Substitutions in a minibinder against a bacterial alcohol dehydrogenase-like protein

The target was an alcohol dehydrogenase-like N-terminal domain-containing protein from bacteria.

Target sequence: MTYAYGATAATNPLEKLTIQRRDVGHHDVKIDIAYCGVCHSDIHQVRSEWDGTQYPCVPGHEIVGRVTEVGKHVSKFHVGDLVGVGCIVDSCRHCTDCEEGLENYCDNMVGTYNFPTPDAPGYTLGGYSQHIVVDEKALLQIEI

Starting minibinder sequence: SDERVLENIRRARRLARDAGEERLRRKAESMIRRYYRRRRQGESVERLRPQANVLIMIAERLLN

Here is the predicted structure of the unmutated complex.
Amino acid sequence: MTYAYGATAATNPLEKLTIQRRDVGHHDVKIDIAYCGVCHSDIHQVRSEWDGTQYPCVPGHEIVGRVTEVGKHVSKFHVGDLVGVGCIVDSCRHCTDCEEGLENYCDNMVGTYNFPTPDAPGYTLGGYSQHIVVDEKALLQIEI
Amino acid sequence: SDERVLENIRRARRLARDAGEERLRRKAESMIRRYYRRRRQGESVERLRPQANVLIMIAERLLN
């Protein structure tokens, strides 16, 4: 459980919500969010200007924070690391773009918010929240 | 609607062109081809909607 800010309908203002994040899996990293930038895209999605927004919608894809927990198989990141999360939280790991470090262009990426996922509630919830759990491949190391 | 999905993909293509991002523009063009293929085969295009939205998000962050 964590607090977040999101909209419950296209015409509603952002409001405080309680959301659930998945438990930290073997390749996951939990991040306490220190900062989440606001983008024009956040407004477009929250207002359903692209149709199909699932509500409640928690936007935010300019995330900076500190690692608080790492999964059993995570070796690159450690508790206390300063990290960022952008427009995606997962990728296929084996296409040409992924192999070149251009995961944003992966045809099988998972978007940071309002993007289908098997985790509850069935779509991703973004960085307007106290913490987030993401796959280690979605993390950007910020100089320690 | 199906037409809104195509409009969103085309918006991503325009934003990518305006940002000078050839690789992103080609991804949007590939998605347009996937849109028409799904329509021809009677398949839903709704799976493309969130993908198009992310392409728009990436393109908008590149336009400084």
């Amino acid at each position: 459980m964590t607090y977040a800010y999101g909209a419950t309908a296209a015409t509603n203002p952002l409001e405080k919500l309680t959301i659930q994040r998945r438990d930290v899996g073997h390749h996951d990293v939990k991040i306490d969010i220190a900062y989440c930038g606001v983008c024009h895209s956040d407004i477009h999605q929250v207002r359903s200007e692209w149709d199909g927004t699932q509500y409640p919608c928690v936007p935010g894809h300019e995330i900076v924070g500190r690692v608080t927990e790492v999964g059993k198989h995570v070796s690159k990141f450690h508790v206390g690391d300063l990290v960022g999360v952008g427009c995606i939280v997962d990728s296929c790991r084996h296409c040409t773009d992924c192999e070149e470090g251009l995961e944003n262009y992966c045809d099988n990426m998972v978007g940071t918010y309002n993007f289908p996922t098997p985790d509850a509630p069935g779509y991703t919830l973004g960085g307007y929240s106290q913490h987030i759990v993401v796959d280690e491949k979605a993390l950007l190391q910020i100089e320690i | 609607s199906d037409e809104r999905v195509l409009e969103n993909i085309r918006r991503a293509r325009r934003l990518a062109r305006d940002a000078g991002e050839e690789r992103l523009r080609r991804k949007a063009e590939s998605m347009i081809r996937r849109y028409y293929r799904r329509r021809r085969q009677g398949e839903s295009v709704e799976r493309l909607r969130p993908q198009a939205n992310v392409l728009i998000m990436i393109a908008e962050r590149l336009l400084n």

Nothing was measured in the laboratory, and all structures and effects on binding are computational predictions.

The first mutant, M57A+I58H, underperformed the starting design by a wide margin in silico. In binder helix 3, Met57 had rested against target Trp50, His61 and Tyr113, and Ile58 against target Cys87 and Asn104. The mutant could not be placed reliably on the target. Truncating one nonpolar side chain and making its neighbour polar probably disrupted this packing.

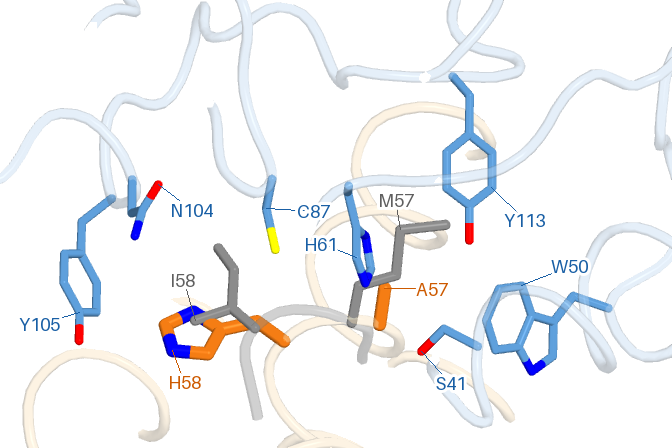
M57A+I58H laid onto the starting pose near target Trp50, His61, Cys87 and Asn104, with old side chains gray, new ones orange and target residues blue. Only one of the repeated predictions is pictured each time, with dashes for its possible hydrogen bonds; the description keeps to bonds found in a majority of the models.

K27R+I58W made the modelled interaction much weaker. Lys27, in binder helix 2, had formed salt bridges with target Asp97 and Asp107 and a hydrogen bond to the backbone of target Tyr105. No dependable complex emerged. Because arginine retains the positive charge, the bulky tryptophan was the likelier cause, although neither substitution was tested alone.

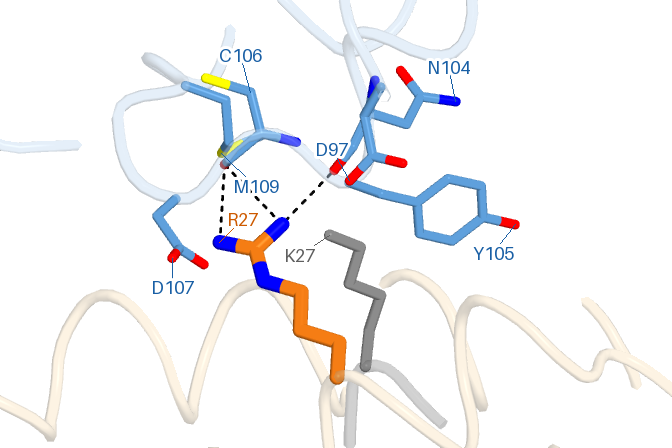
K27R beside target Asp97, Tyr105 and Asp107.

N8F+V54I also underperformed severely in silico. Asn8, in binder helix 1, had only grazed target Trp50, while Val54 in helix 3 had lain against target Met109 and Phe115. Both substitutions added bulk and may have crowded the interface, but the mutant's position was too uncertain to tell.

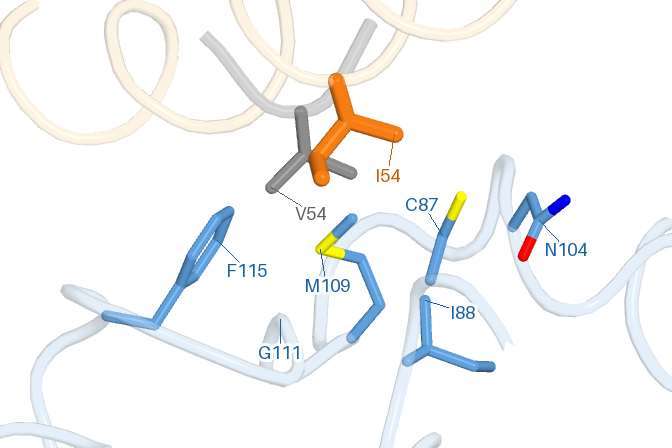
V54I among target Cys87, Met109 and Phe115.

With K27M+R61K, the modelled interaction got weaker. Binder Met27 still touched target Tyr105 but lacked the lysine's salt bridges and hydrogen bond, and binder Arg23 lost its salt bridge to target Glu100. In binder helix 3, Lys61 preserved the arginine's hydrogen bond to the backbone of target His61. Lost charge pairing along helix 2 was therefore a plausible explanation.

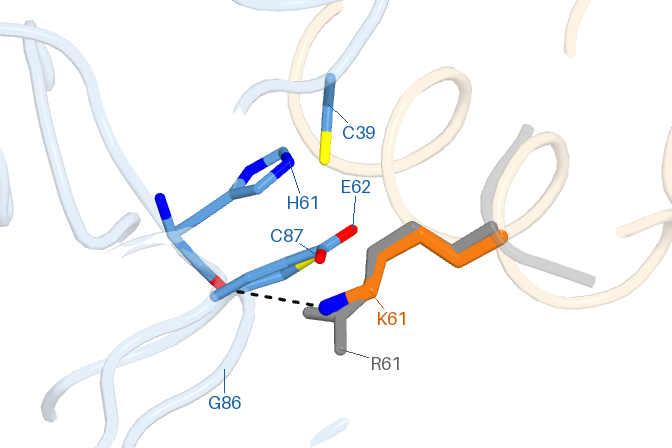
R61K near target His61, Glu62 and Cys87.

N53F+I58Y underperformed the starting design in silico. Binder Asn53, in helix 3, had contacted target Trp50, but the mutant gave no trustworthy arrangement for comparison. Like histidine and tryptophan before it, tyrosine put a ring at binder position 58, suggesting limited room beside target Cys87 and Asn104.

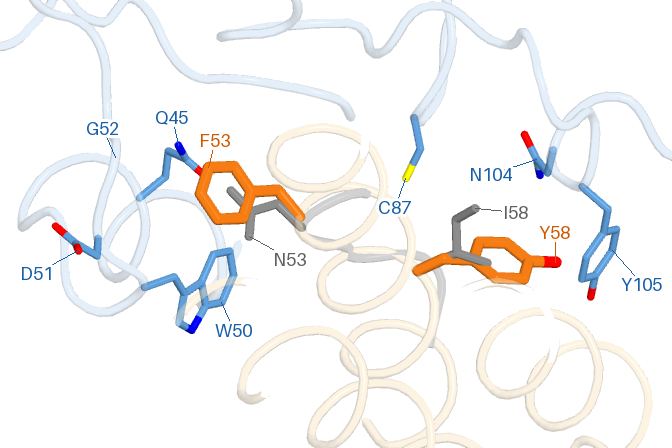
N53F+I58Y with target Trp50, Cys87 and Asn104.

The modelled interaction also weakened with N8S+E60I. Binder Ser8, like the asparagine, barely reached target Trp50. In binder helix 3, Glu60 had formed a hydrogen bond with target Ser41, whereas Ile60 leaned on target Trp50. The new nonpolar contact may not have made up for the lost polar one.

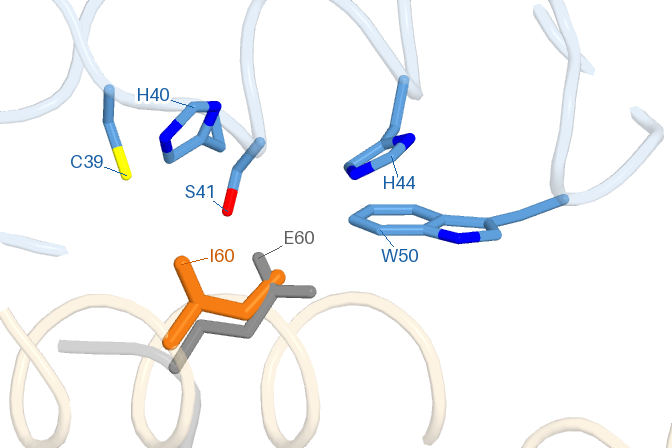
E60I near target Ser41, His44 and Trp50.

S1Y+L62M underperformed in silico, leaving the starting sequence as the best design so far. The binder's N-terminal Ser1 had only brushed target Asp51, and its Leu62 had no persistent partner on the target. The mutant's placement was unreliable, and these sparse contacts did not explain why.

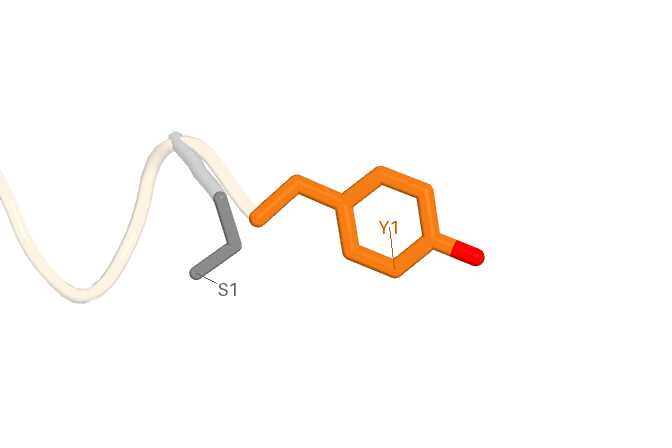
S1Y, with no target residue close enough to be drawn.

R4K+N53W outperformed the starting design in silico. Binder Trp53 kept the contact with target Trp50 and extended to target Gln45, Gly52 and Asn114. Binder Lys4 lay against target Trp50 and Asp51, without the arginine's salt bridge to Asp51 or hydrogen bond to the target Glu49 backbone. The backbone of binder Ser1 gained a hydrogen bond to Asp51, while binder Arg49 lost one to the Trp50 backbone. The broad indole surface may have driven the gain, though it was not tested alone. Both substitutions were carried forward.

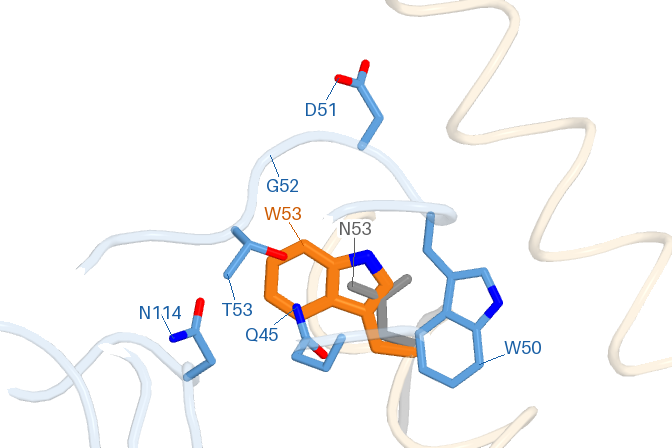
N53W among target Gln45, Trp50, Gly52 and Asn114.

K4E+E60R left the modelled interaction far weaker than that of the best design so far. No reliable binding mode was found. Both substitutions reversed a charge: binder Glu4 may have been repelled by target Glu49 and Asp51, and binder Arg60 may have disrupted the hydrogen bond to target Ser41.

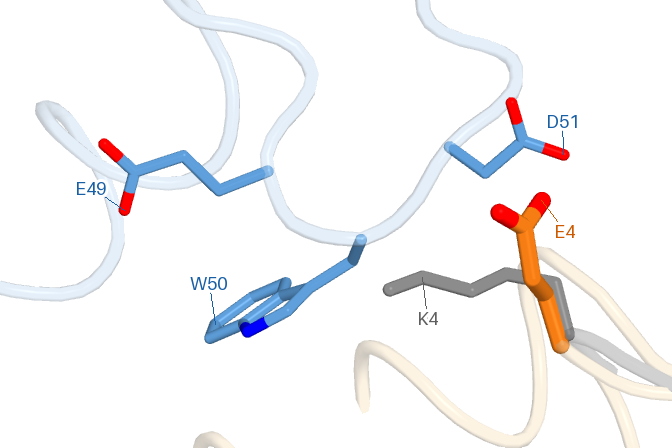
K4E beside target Glu49, Trp50 and Asp51.

In silico, R34Y+P50S underperformed. Arg34, in binder helix 2, had been in marginal contact with target Asp107, and Tyr34 found no lasting partner. In binder helix 3, Ser50 touched target Phe115 and Pro116 just as the proline had. The contacts thus explained little, although a polar serine may suit those nonpolar rings less well.

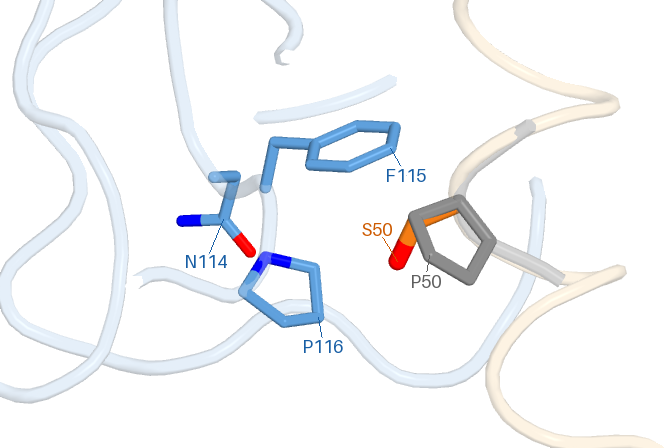
P50S next to target Asn114, Phe115 and Pro116.

S1H+R49H weakened the modelled interaction. Binder His1 still formed a hydrogen bond with target Asp51. In binder helix 3, His49 touched Asp51 and bonded to the backbone of target Trp50, but the salt bridge that Arg49 made to Asp51 was gone. Histidine is mostly uncharged at neutral pH, which could account for the decline.

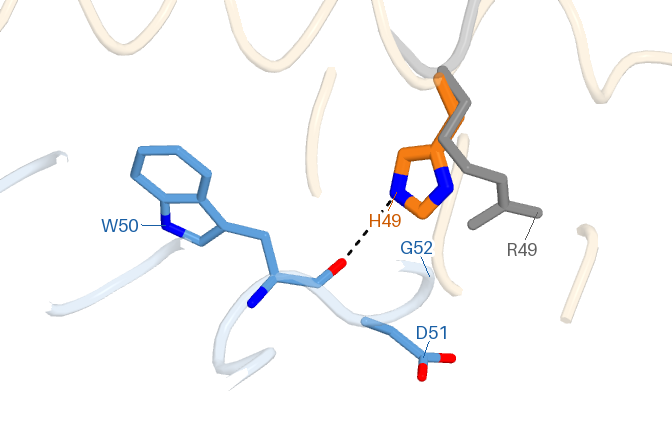
R49H near target Trp50, Asp51 and Gly52.

K4F+Q51E greatly underperformed the best design so far in silico. Binder Phe4 lay along target Glu49, Trp50 and Asp51, and Glu51 in binder helix 3 kept the glutamine's contact with target Phe115. Binder Arg49 gained a hydrogen bond to the target Asp51 backbone, but binder Met57 lost contact with Trp50. Both substitutions made the binder less positive, probably a disadvantage against this acidic surface.

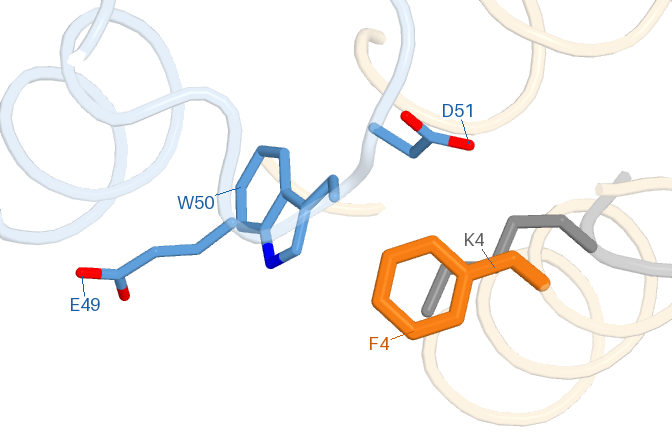
K4F alongside target Glu49, Trp50 and Asp51.

K4G+I58L left the modelled interaction essentially unchanged and was not carried forward. Binder Gly4 gave up the lysine's contacts with target Trp50 and Asp51, while binder Leu58 met target Cys87 and Asn104 as isoleucine had. Unless opposing effects cancelled, the lysine was dispensable and position 58 tolerated another aliphatic residue of the same size.

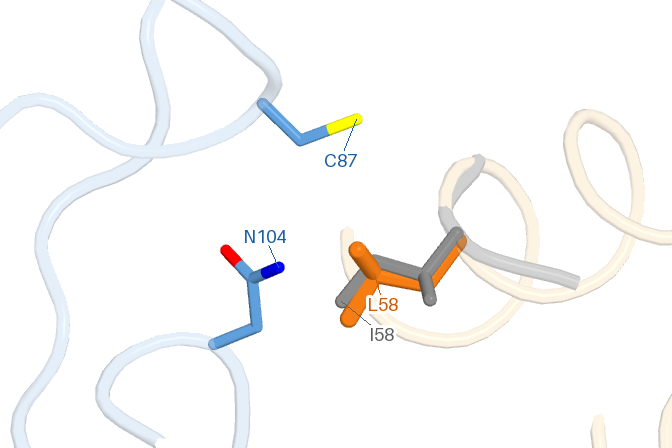
I58L beside target Cys87 and Asn104.

A weaker modelled interaction followed V54F+I56Y, both in binder helix 3. Phe54 retained the contacts with target Met109 and Phe115 and spread to target Cys87, Ile88 and Asn104, while Tyr56, like the isoleucine, touched target Trp50. Binder Met57 exchanged target Tyr113 for Cys87, binder Ile58 lost Cys87, and binder Gln51 lost Phe115. The larger rings appeared to displace neighbours that were already well seated.

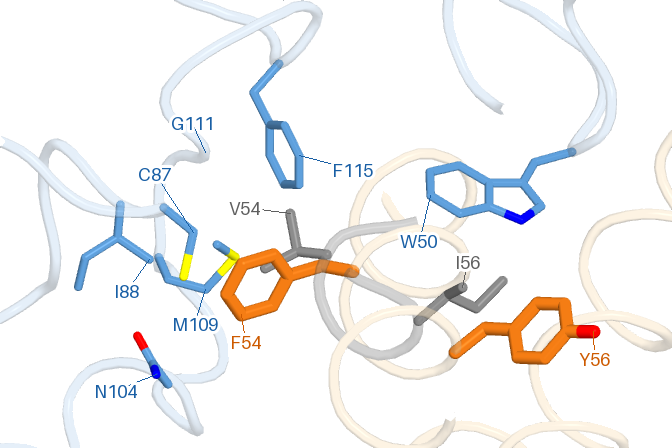
V54F+I56Y with target Trp50, Cys87, Met109 and Phe115.

With E43R+Q51K, the modelled interaction got stronger. Binder Lys51 kept the contact with target Phe115, added one with target Met109 and donated a hydrogen bond to the backbone of target Asp107. Lysine plausibly suited this site because its long hydrocarbon stem ends in a charged donor. Binder loop residue 43 made no sustained contact before or after, though its new positive charge may have helped at a distance. Both substitutions were retained.

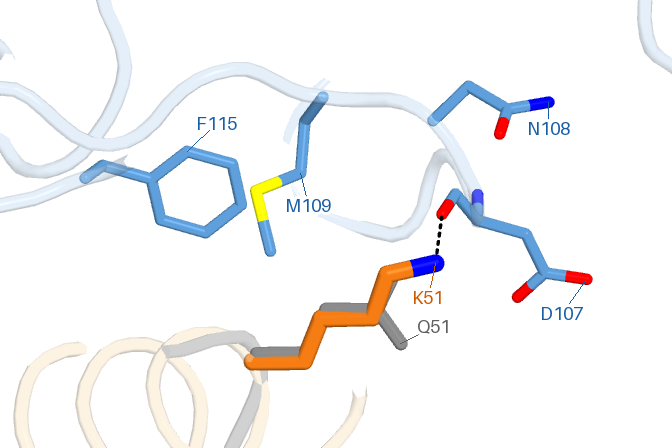
Q51K near target Asp107, Met109 and Phe115.

R23E+M57V underperformed drastically in silico. Arg23, in binder helix 2, had formed salt bridges with target Asp97 and Glu100 and rested on target Leu102 and Tyr105. The mutant had no well-defined position on the target. Glutamate would be expected to repel those acids, and binder Val57 was probably too short to span target Trp50, His61 and Tyr113.

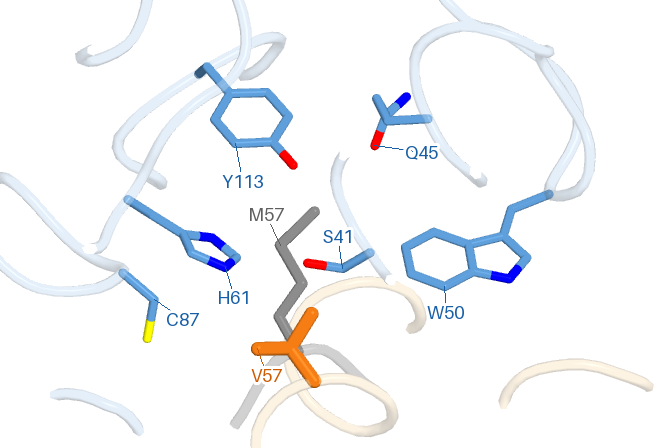
M57V among target Trp50, His61 and Tyr113.

N8M+I56L gave a weaker modelled interaction. Both new side chains touched target Trp50, but the hydrogen bond that binder Asn8 by then made to its backbone was lost. Binder Glu7 and Arg49 gained contacts with Trp50, and the salt bridge to target Asp51 passed from binder Arg49 to Lys4. Binder Trp53 lost target Gly52 and Asn114, suggesting an unfavourable shift in the local packing.

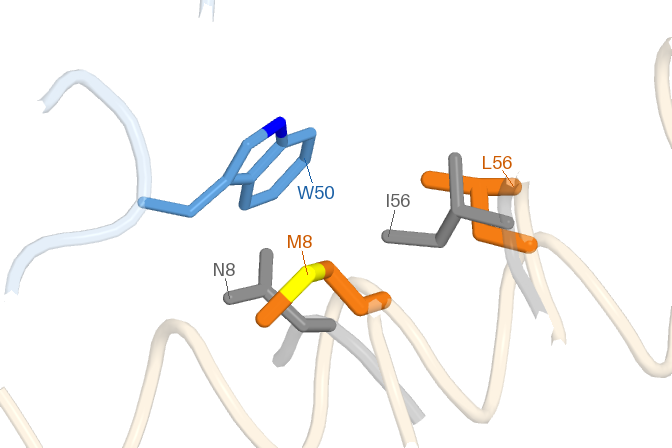
N8M+I56L around target Trp50.

E21D+L55Y outperformed the best design so far in silico. Glu21, in a binder loop, had scarcely reached target Tyr105, whereas the shorter Asp21 sat against it and formed a hydrogen bond. In binder helix 3, Leu55 had lacked a stable partner, and the larger Tyr55 reached target Met109. Either new contact could have supplied the gain, and both substitutions were kept.

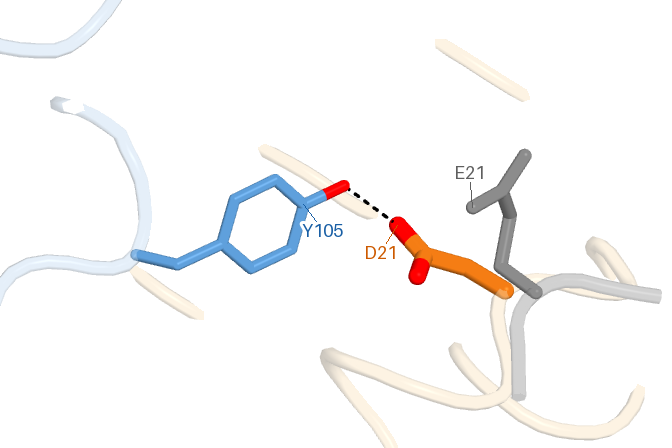
E21D beside target Tyr105.

The best design overall carried R4K+E21D+E43R+Q51K+N53W+L55Y. It far outperformed the starting design in silico, and its interface was predicted with confidence.

Final sequence: SDEKVLENIRRARRLARDAGDERLRRKAESMIRRYYRRRRQGRSVERLRPKAWVYIMIAERLLN

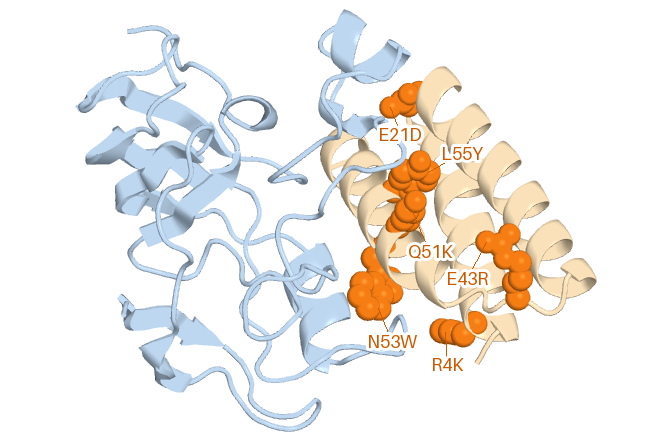
The final complex, with the target pale blue, the binder pale orange and side chains that differ from the start as orange spheres.

Because substitutions came in pairs, preferences at single positions remained inferences. The predictions favoured a nonpolar centre on binder helix 3: Pro50 and a compact Val54 against target Phe115, Ile56 and a long Met57 against target Trp50, and isoleucine or leucine at position 58 against target Cys87 and Asn104. Larger side chains fitted around that centre, with binder Trp53 spanning target Trp50 and Asn114, and binder Lys51 and Tyr55 meeting target Met109.

The predictions also favoured positive side chains opposite the target's acids, with binder Arg23 and Lys27 facing target Asp97, Glu100 and Asp107, and binder Arg49 facing target Asp51. Hydrogen bonds from binder Asn8, Asp21, Glu60 and Arg61 reached target Trp50, Tyr105, Ser41 and His61, respectively. The changes to avoid, as modelled, were rings at binder position 58, extra bulk at 54, shorter side chains at 57, loss of the polar contacts at 8 and 60, and removal or reversal of the charges at 23, 27 and 49.